Substitutions in a nanobody against a Pseudomonas helix-turn-helix protein

The target is a helix-turn-helix protein from Pseudomonas, or possibly one domain of it.

Target sequence: MESADEELRKALGVVLKEARLRQNLSILELAQRVSGRTYLSALERGEKMPTIGKVDEISRELGLHPLTLLTLTYLHFEGNTPEDMMTRIKTDLEAFGV

Starting nanobody, numbered sequentially along the chain: QLQLVESGGGLVQAGGSMRLSCAASGSYVGGYSGWHRQAPGKQRELVAAIGARNTRYDDSVKGRFTISRDNTKNTVYLQMNSLKVEDTAVYYCARRVAVITDEFYWGQGTQVTVSS

Predicted complex (target, then binder):
């Protein structure tokens, strides 16, 4: 059965694979830099959820800010437009005085 | 390989209702799905979209159409109420398959004809 957690893992996996392929990297090539091949493959299939620290490591190796990777993930997961998502983030930050 | 199969289209009188279904088979990928339509001589346009938390509707159908999904059946639905002649079009379901490039897999389409 699909839970929200499973659906989020799959959204991250789609984005991760797409970002990796756009860098012309195989899973083996990326694994030489940040993690094991089996772990990265499981992430791309949505079978595991990485820690924030692991997201930071992987995104940097892909040439992305970690928030870029997460923003793309949530765009796919939630069904928002980029504009709606950024507006919500800005509103929340303003409520905290940031 | 993802395959999308639409069903539920046909002929209906204005004011009537119709429910479209889009079953996906093959590898499940989760995420963003939608219905689009193309009327004769017009460009394909978004009708409704659904993700895990949000729905979006074109202004022309808001309040009349409802998009929903059943993830246990890997199926997306479009409930169309208070149909108008201008809703006549070929309706296509879509699933996003690339987020960065915003690419979709499309069904073959199902004709909806609304008669007055």
């Amino acid at each position: 059965m699909e839970s929200a957690d499973e659906e989020l893992r799959k959204a991250l996996g789609v984005v991760l694979k797409e970002a990796r392929l756009r860098q012309n990297l195989s899973i083996l090539e990326l694994a030489q830099r940040v993690s094991g091949r089996t772990y990265l493959s499981a992430l791309e299939r949505g079978e595991k959820m990485p820690t924030i620290g692991k997201v930071d490591e992987i995104s940097r190796e892909l040439g992305l800010h970690p928030l870029t990777l997460l923003t793309l993930t949530y765009l796919h997961f939630e069904g928002n437009t980029p504009e709606d998502m950024m507006t919500r983030i800005k509103t929340d930050l303003e409520a905290f005085g940031v | 390989q993802l395959q999308l199969v639409e069903s539920g289209g046909g002929l209906v009188q204005a004011g009537g209702s119709m429910r479209l279904s889009c079953a996906a088979s093959g590898s499940y990928v989760g995420g963003y799905s939608g219905w689009h339509r193309q009327a004769p001589g017009k460009q394909r346009e978004l009708v409704a979209a659904i993700g895990a938390r949000n729905t979006r509707y074109d202004d022309s159908v808001k309040g009349r159409f409802t998009i929903s999904r059943d993830n246990t059946k890997n199926t997306v639905y479009l409930q169309m109420n208070s149909l108008k002649v201008e809703d006549t079009a070929v309706y296509y379901c879509a699933r996003r398959v690339a987020v960065i490039t915003d690419e979709f897999y499309w069904g073959q389409g199902t004709q909806v004809t609304v008669s007055s």

None of these binders has been made or assayed; all structures and effects on binding are predictions.

1. R53Y+V99K is predicted to destabilize the complex severely relative to the starting nanobody, our first reference. In that reference, R53 in CDR2 lies against target F77 and forms a salt bridge with target E78, while V99 in CDR3 sits among target V15, L72 and H76. The variant cannot be placed reliably on the target. Losing the charge pair or putting lysine in a largely nonpolar site could each be responsible.

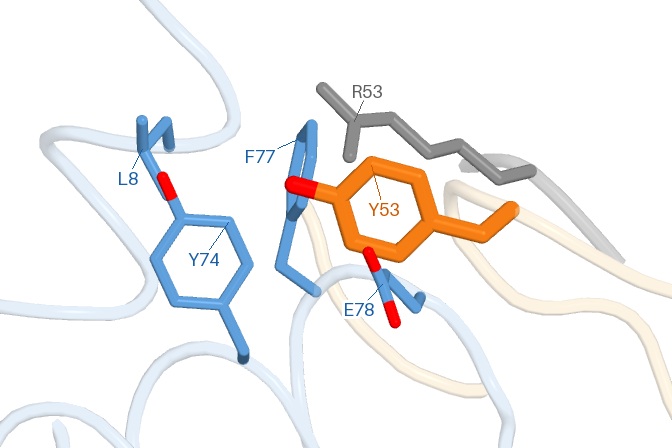
R53Y is laid onto the reference pose near target Y74, F77 and E78, with the old side chain gray, the new one orange and target residues blue. Each close-up shows one of several predicted models, with close polar atoms joined by dashes; a bond that most other predictions lack is treated as absent in the text.

2. With Y32A+I100L, predicted binding is reduced. Y32 in CDR1 makes a main-chain hydrogen bond with target H76 and rests on target G79, whereas alanine only grazes them. In CDR3, L100 keeps the backbone bond to target E18 but loses isoleucine's contact with target A19. Both positions give up some contact, so we cannot assign the cost to either.

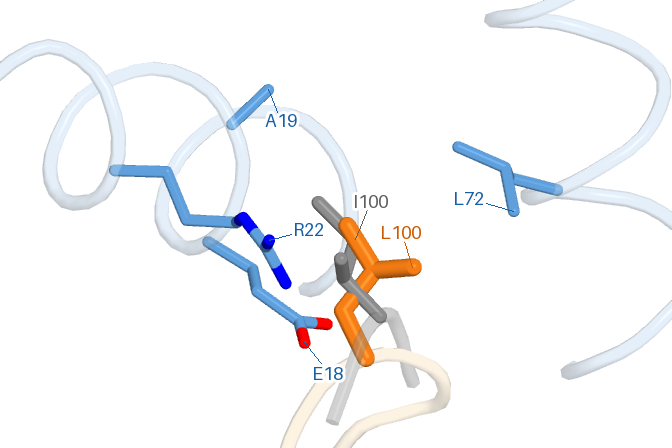
I100L is shown with target E18, A19, R22 and L72.

3. V29P+R96L is predicted to be beneficial and becomes the reference. In CDR1, V29 hardly reaches the target, but P29 has a backbone hydrogen bond to target H76. In CDR3, leucine lies against the same histidine, as arginine did. Binder Y32 and N54 gain packing with target E78, and binder Y28 with target E7, although N54 loses a main-chain bond and binder V99 leaves target V15. Proline may steady the loop, and leucine may suit the histidine ring, but their effects are not separated.

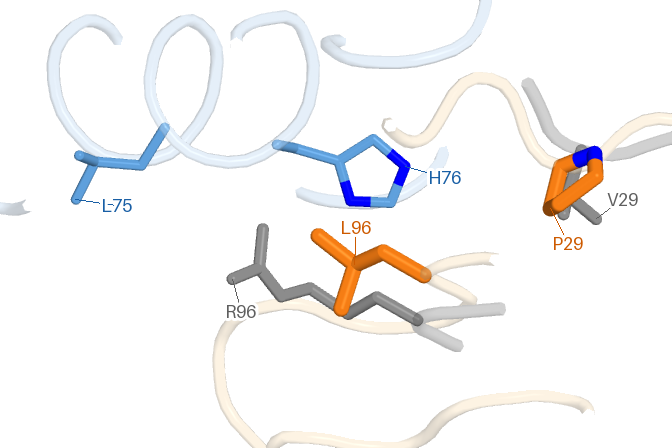
V29P+R96L is shown beside target L75 and H76.

4. V99A greatly reduces predicted binding. The backbone at this CDR3 position still bonds to target E18, but where valine touches target L72, L75 and H76, alanine reaches only the histidine. Binder Y32 also slips off target E78. Since this is a single substitution, it is good evidence that the position matters, probably because valine covers the two leucines.

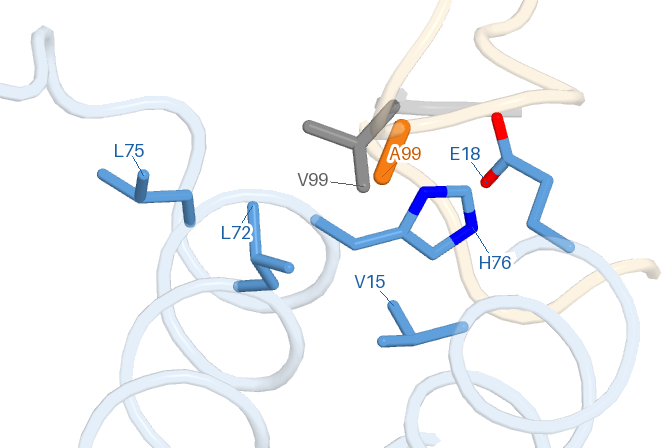
V99A appears among target E18, L72, L75 and H76.

5. A52L is predicted to be deleterious. In CDR2, alanine touches target F77; leucine keeps that contact, adds a main-chain bond to it and reaches target A4. Meanwhile, binder Y32 loses target E78 and framework T72 loses target M1. The local gains do not explain the result, though fitting in the branched side chain may disturb packing elsewhere.

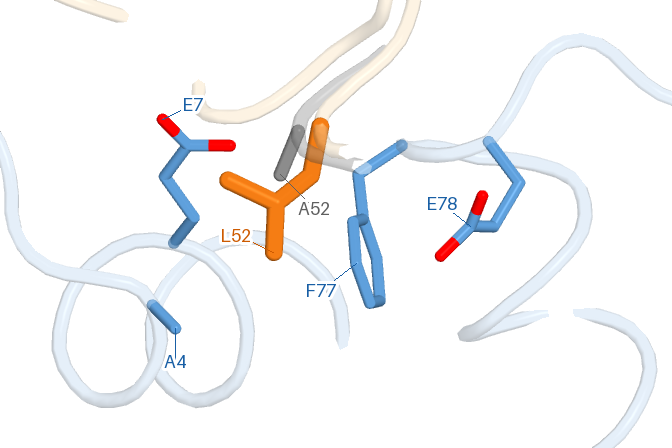
A52L is shown with target A4, E7, F77 and E78.

6. For A98K+I100R, predicted binding is sharply reduced. In the reference CDR3, A98 rests on target E18, and I100 fits against target E18, A19 and L72. There is no trustworthy model of the new contacts. Positive charges might seem a natural match for the glutamate, but these long side chains may fit poorly, particularly where isoleucine covers nonpolar surface.

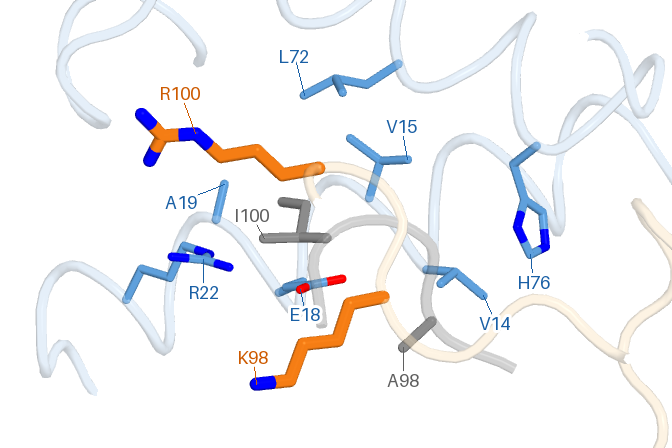
A98K+I100R is shown near target V14, E18, A19, R22 and L72.

7. A52E is predicted to destabilize the complex strongly. Like leucine, glutamate keeps the contact with target F77 and adds a main-chain bond to it, but it also brings a negative charge close to target E7. CDR1 shifts as well: Y28 leaves target E2 and E7, and a backbone bond to target H76 passes from binder P29 to G30. Repulsion is a likely reason that the penalty exceeds leucine's.

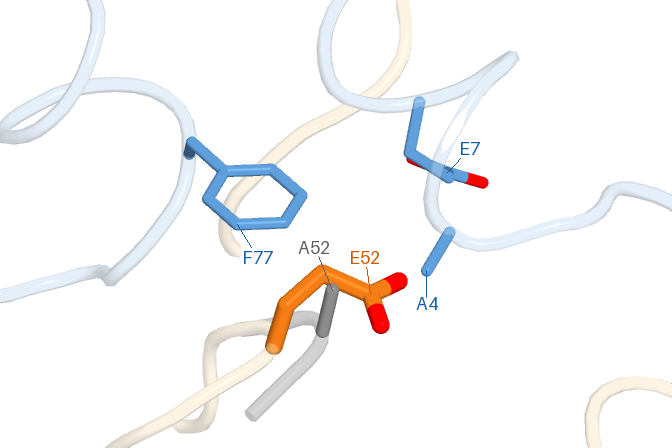
A52E appears beside target A4, E7 and F77.

8. P29T+R56K+L96R+D102N reduces predicted binding. Threonine lacks proline's backbone bond to target H76, and binder G31 loses its bond to that residue too. In CDR2, R56 bonds to the backbone of target G79 and lies on target T81, while lysine only skims the surface. Binder position 96 still touches target H76, and position 102 has no stable contact before or after. The loosened CDR1 and CDR2 contacts are plausible causes, despite a new bond from framework N71 to target E7.

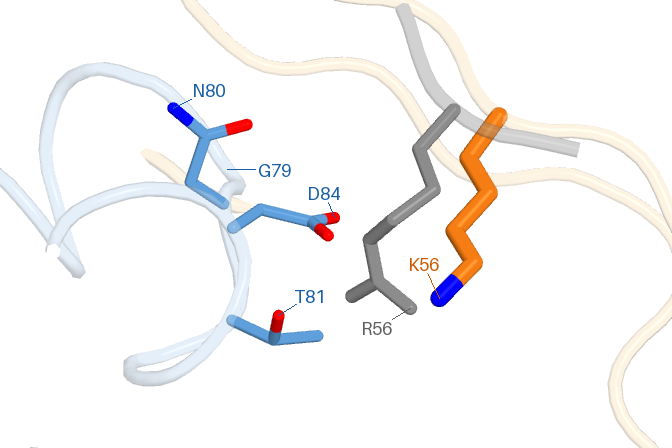
R56K is shown with target G79, N80, T81 and D84.

9. With A52Y, predicted binding is improved, and tyrosine joins P29 and L96 in the reference. It keeps alanine's contact with target F77 and extends to target A4. The backbones of binder Y52, R53 and N54 now hydrogen-bond to target E78. Leucine also reached target A4 without benefit, so added bulk is not a sufficient explanation. A flat ring may fill this space while letting CDR2 settle around the glutamate.

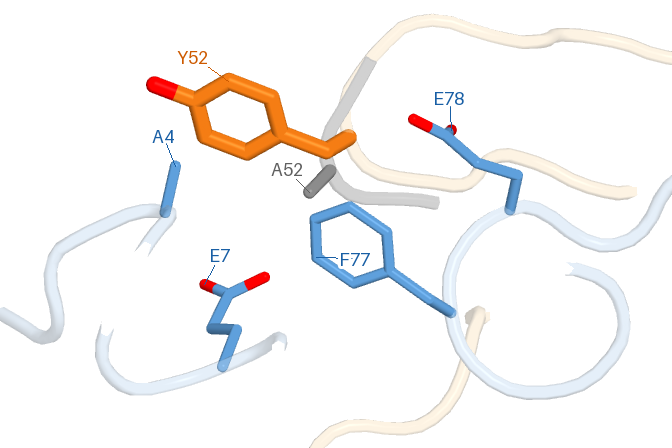
A52Y appears among target A4, E7, F77 and E78.

10. G30K is predicted to be highly deleterious. This CDR1 glycine lies close to target E7, K10, A11, H76 and F77 with only faint contact. Lysine packs against target E7 and bonds to it through the backbone, and binder Y52 gains contacts nearby. However, binder G31 loses its bond to target H76, and binder G51 and Y52 lose theirs to target E78. The likely lesson is that a side chain here forces the nanobody into a different seating.

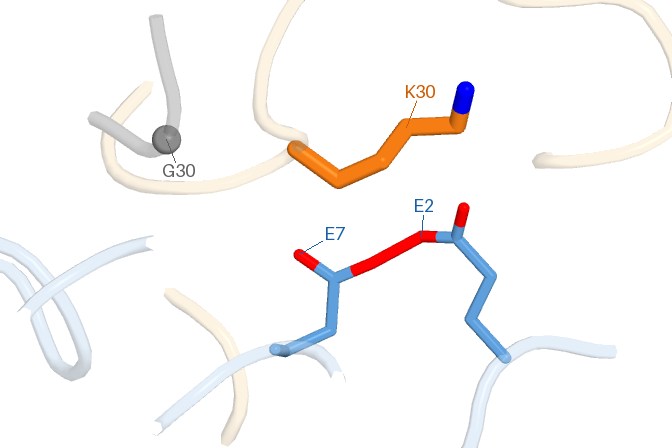
G30K is shown near target E2 and E7, with the old binder laid onto the new pose.

11. Y32F+R56M leaves predicted binding greatly reduced. In the reference, Y32 lies across target E78 and G79, and R56 engages target G79 and T81. The variant's placement is too uncertain to read contacts from. Phenylalanine lacks the hydroxyl, and methionine cannot donate arginine's hydrogen bond, so either loss of polarity may matter along this target loop.

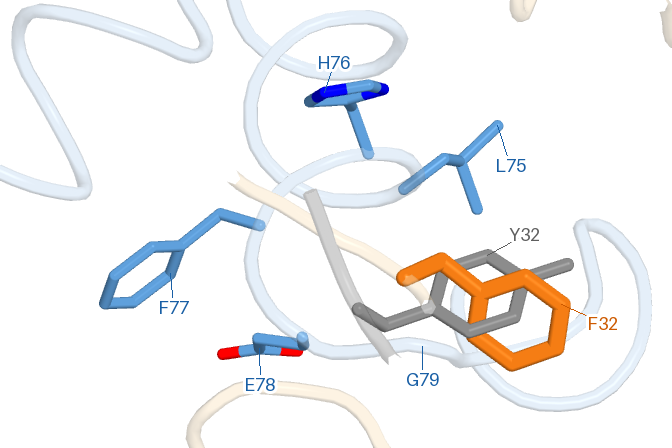
Y32F is shown beside the target stretch from L75 to G79.

12. Y32W+V97M+A98G+D102N is predicted to stabilize the complex, and all four substitutions enter the reference. Tryptophan preserves tyrosine's contacts and adds packing on target H76. In CDR3, M97 remains marginal, G98 gives up alanine's packing on target E18, and N102 has no stable contact. Binder T101 trades a backbone bond to target E18 for packing, and binder Y52 gains contact with target E7. The larger ring is an attractive explanation, but this variant does not isolate it.

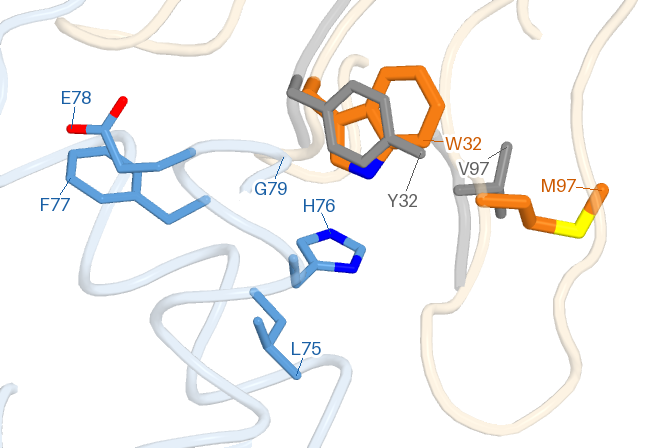
Y32W+V97M is shown with target residues L75 to G79.

13. G30Y+W32P+Y52F+M97V is predicted to be strongly deleterious. Proline has no amide hydrogen, and tryptophan's main-chain bond with target H76 disappears. Y30 gains a backbone bond to that histidine and presses on target E7 and K10, but binder P29 and G31 lose their bonds. F52 keeps tyrosine's packing while losing the hydrogen bonds to target A4 and E78, and V97 stays peripheral. The cost may be shared between CDR1 and CDR2.

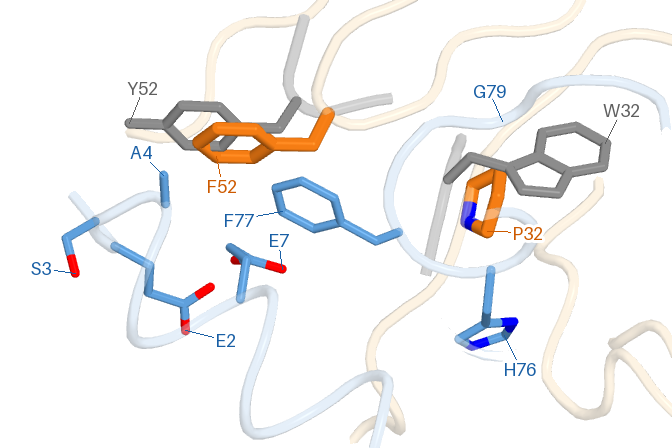
W32P+Y52F appears with target A4, E7, H76, F77 and G79.

14. With W32Y+Y52G+L96R+I100F, predicted binding is drastically reduced. No dependable structure emerges, so we can reason only from the reference. Glycine removes the ring that covers target S3, A4, E7 and F77, and phenylalanine puts more bulk beside target A19 and L72. The other two substitutions restore starting residues next to target H76. Their separate contributions are unknown.

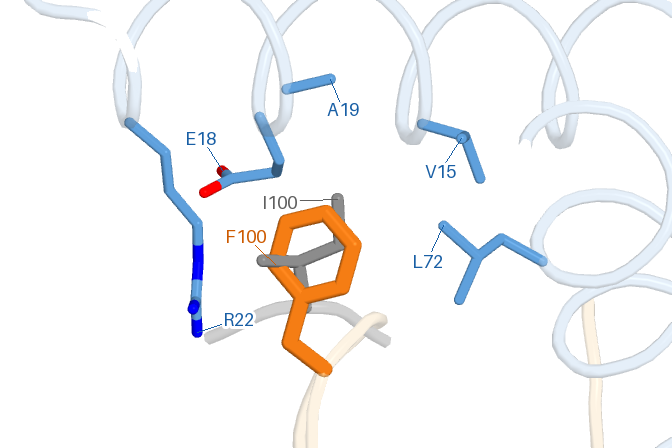
I100F is shown near target V15, E18, A19, R22 and L72.

15. P29V+W32Y is predicted to destabilize the complex substantially. Both substitutions restore starting CDR1 residues. Valine loses proline's backbone bond to target H76, and tyrosine keeps its main-chain bond but lacks tryptophan's packing on target H76 and E78. Although CDR2 is unaltered in sequence, Y52, R53 and N54 all lose their backbone bonds to target E78. This suggests that proline, tryptophan or both help position the neighboring loop.

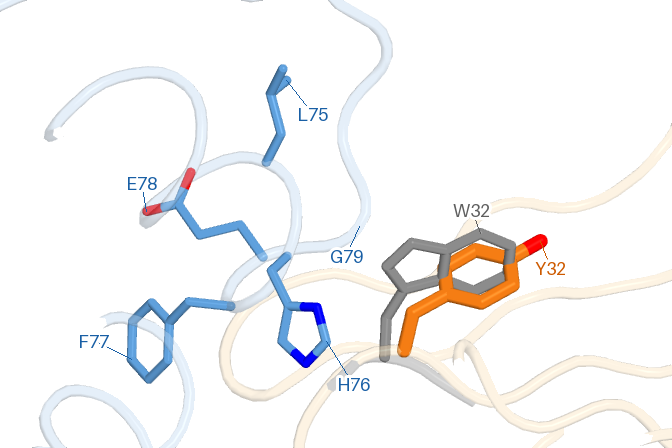
W32Y appears alongside target residues L75 to G79.

16. W32P reduces predicted binding. Proline still touches target H76 and G79, but loses the main-chain bond with the histidine and the packing on target E78. Binder P29 and G31 lose their bonds to target H76 as G30 gains one, and binder Y52 loses its bond to target E78. The missing amide hydrogen and smaller side chain may both contribute. The penalty is milder than in variant 13, implying that the other substitutions there added to it.

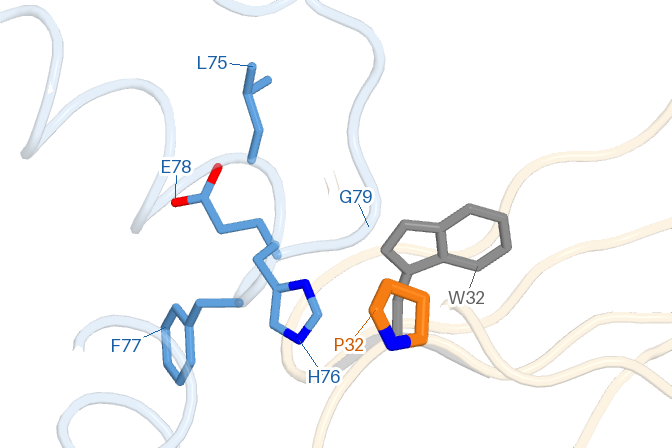
W32P is shown against the target segment L75 to G79.

17. Y52A+G98A is predicted to be deleterious. A52 retains only the packing on target F77, giving up tyrosine's hydrogen bonds and its contacts with target S3, A4 and E7. Binder R53 and N54 also lose their backbone bonds to target E78. In CDR3, A98 regains packing on target E18 as T101 loses it. Given variant 9, removal of the tyrosine is the likelier cause.

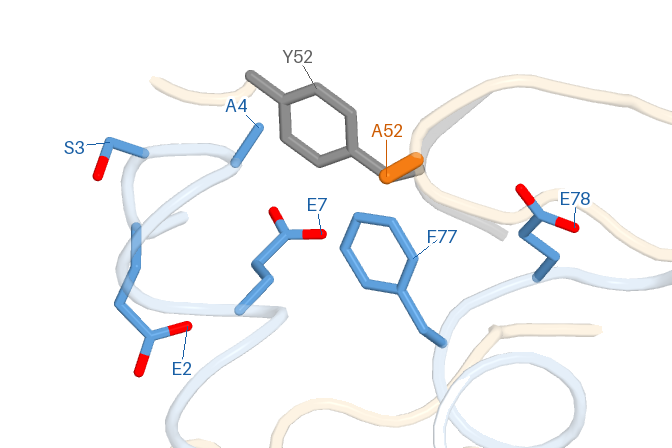
Y52A is shown with target S3, A4, E7, F77 and E78.

The best design overall is variant 12, which carries V29P+Y32W+A52Y+R96L+V97M+A98G+D102N. Its predicted binding is greatly improved over the start, and its interface is modelled with confidence.

Final sequence: QLQLVESGGGLVQAGGSMRLSCAASGSYPGGWSGWHRQAPGKQRELVAAIGYRNTRYDDSVKGRFTISRDNTKNTVYLQMNSLKVEDTAVYYCARLMGVITNEFYWGQGTQVTVSS

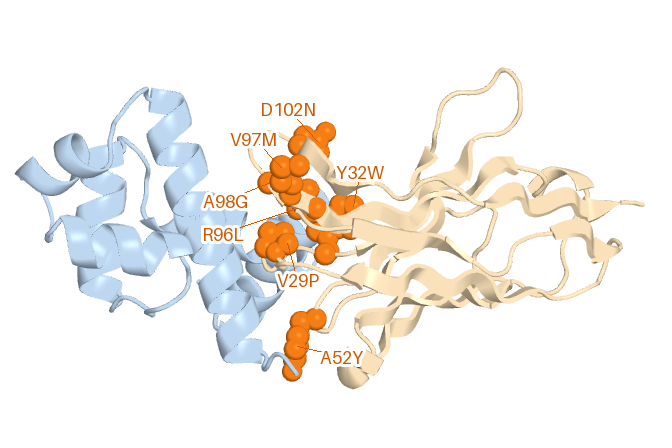
The whole final complex is shown with the target pale blue, the binder pale orange and the side chains that differ from the start as orange spheres.

So what does this target want from a binder? The predictions favor a grip on target H76 to G79, where a helix ends in a loop, built from backbone hydrogen bonds and aromatic packing. In CDR1, they favor proline at 29, glycine at 30 and tryptophan at 32, although the gains with proline and tryptophan came alongside other substitutions. In CDR2, tyrosine at 52 is the one substitution shown to improve predicted binding by itself. Around it, the best model keeps binder R53 paired with target E78, binder R56 bonded to target G79, and framework R69 paired with target E7.

In CDR3, the predictions favor aliphatic side chains: leucine at 96 against target H76, isoleucine at 100 against target A19 and L72, and, most clearly, valine at 99 over target L72 and L75. The loop's backbone also bonds to target E18. The predictions argue against shrinking binder position 99, placing lysine at 30 or proline at 32, and putting leucine or especially glutamate at 52. Positive charges at binder positions 98 to 100 and replacements of R56 also look best avoided, though that evidence comes only from combined substitutions.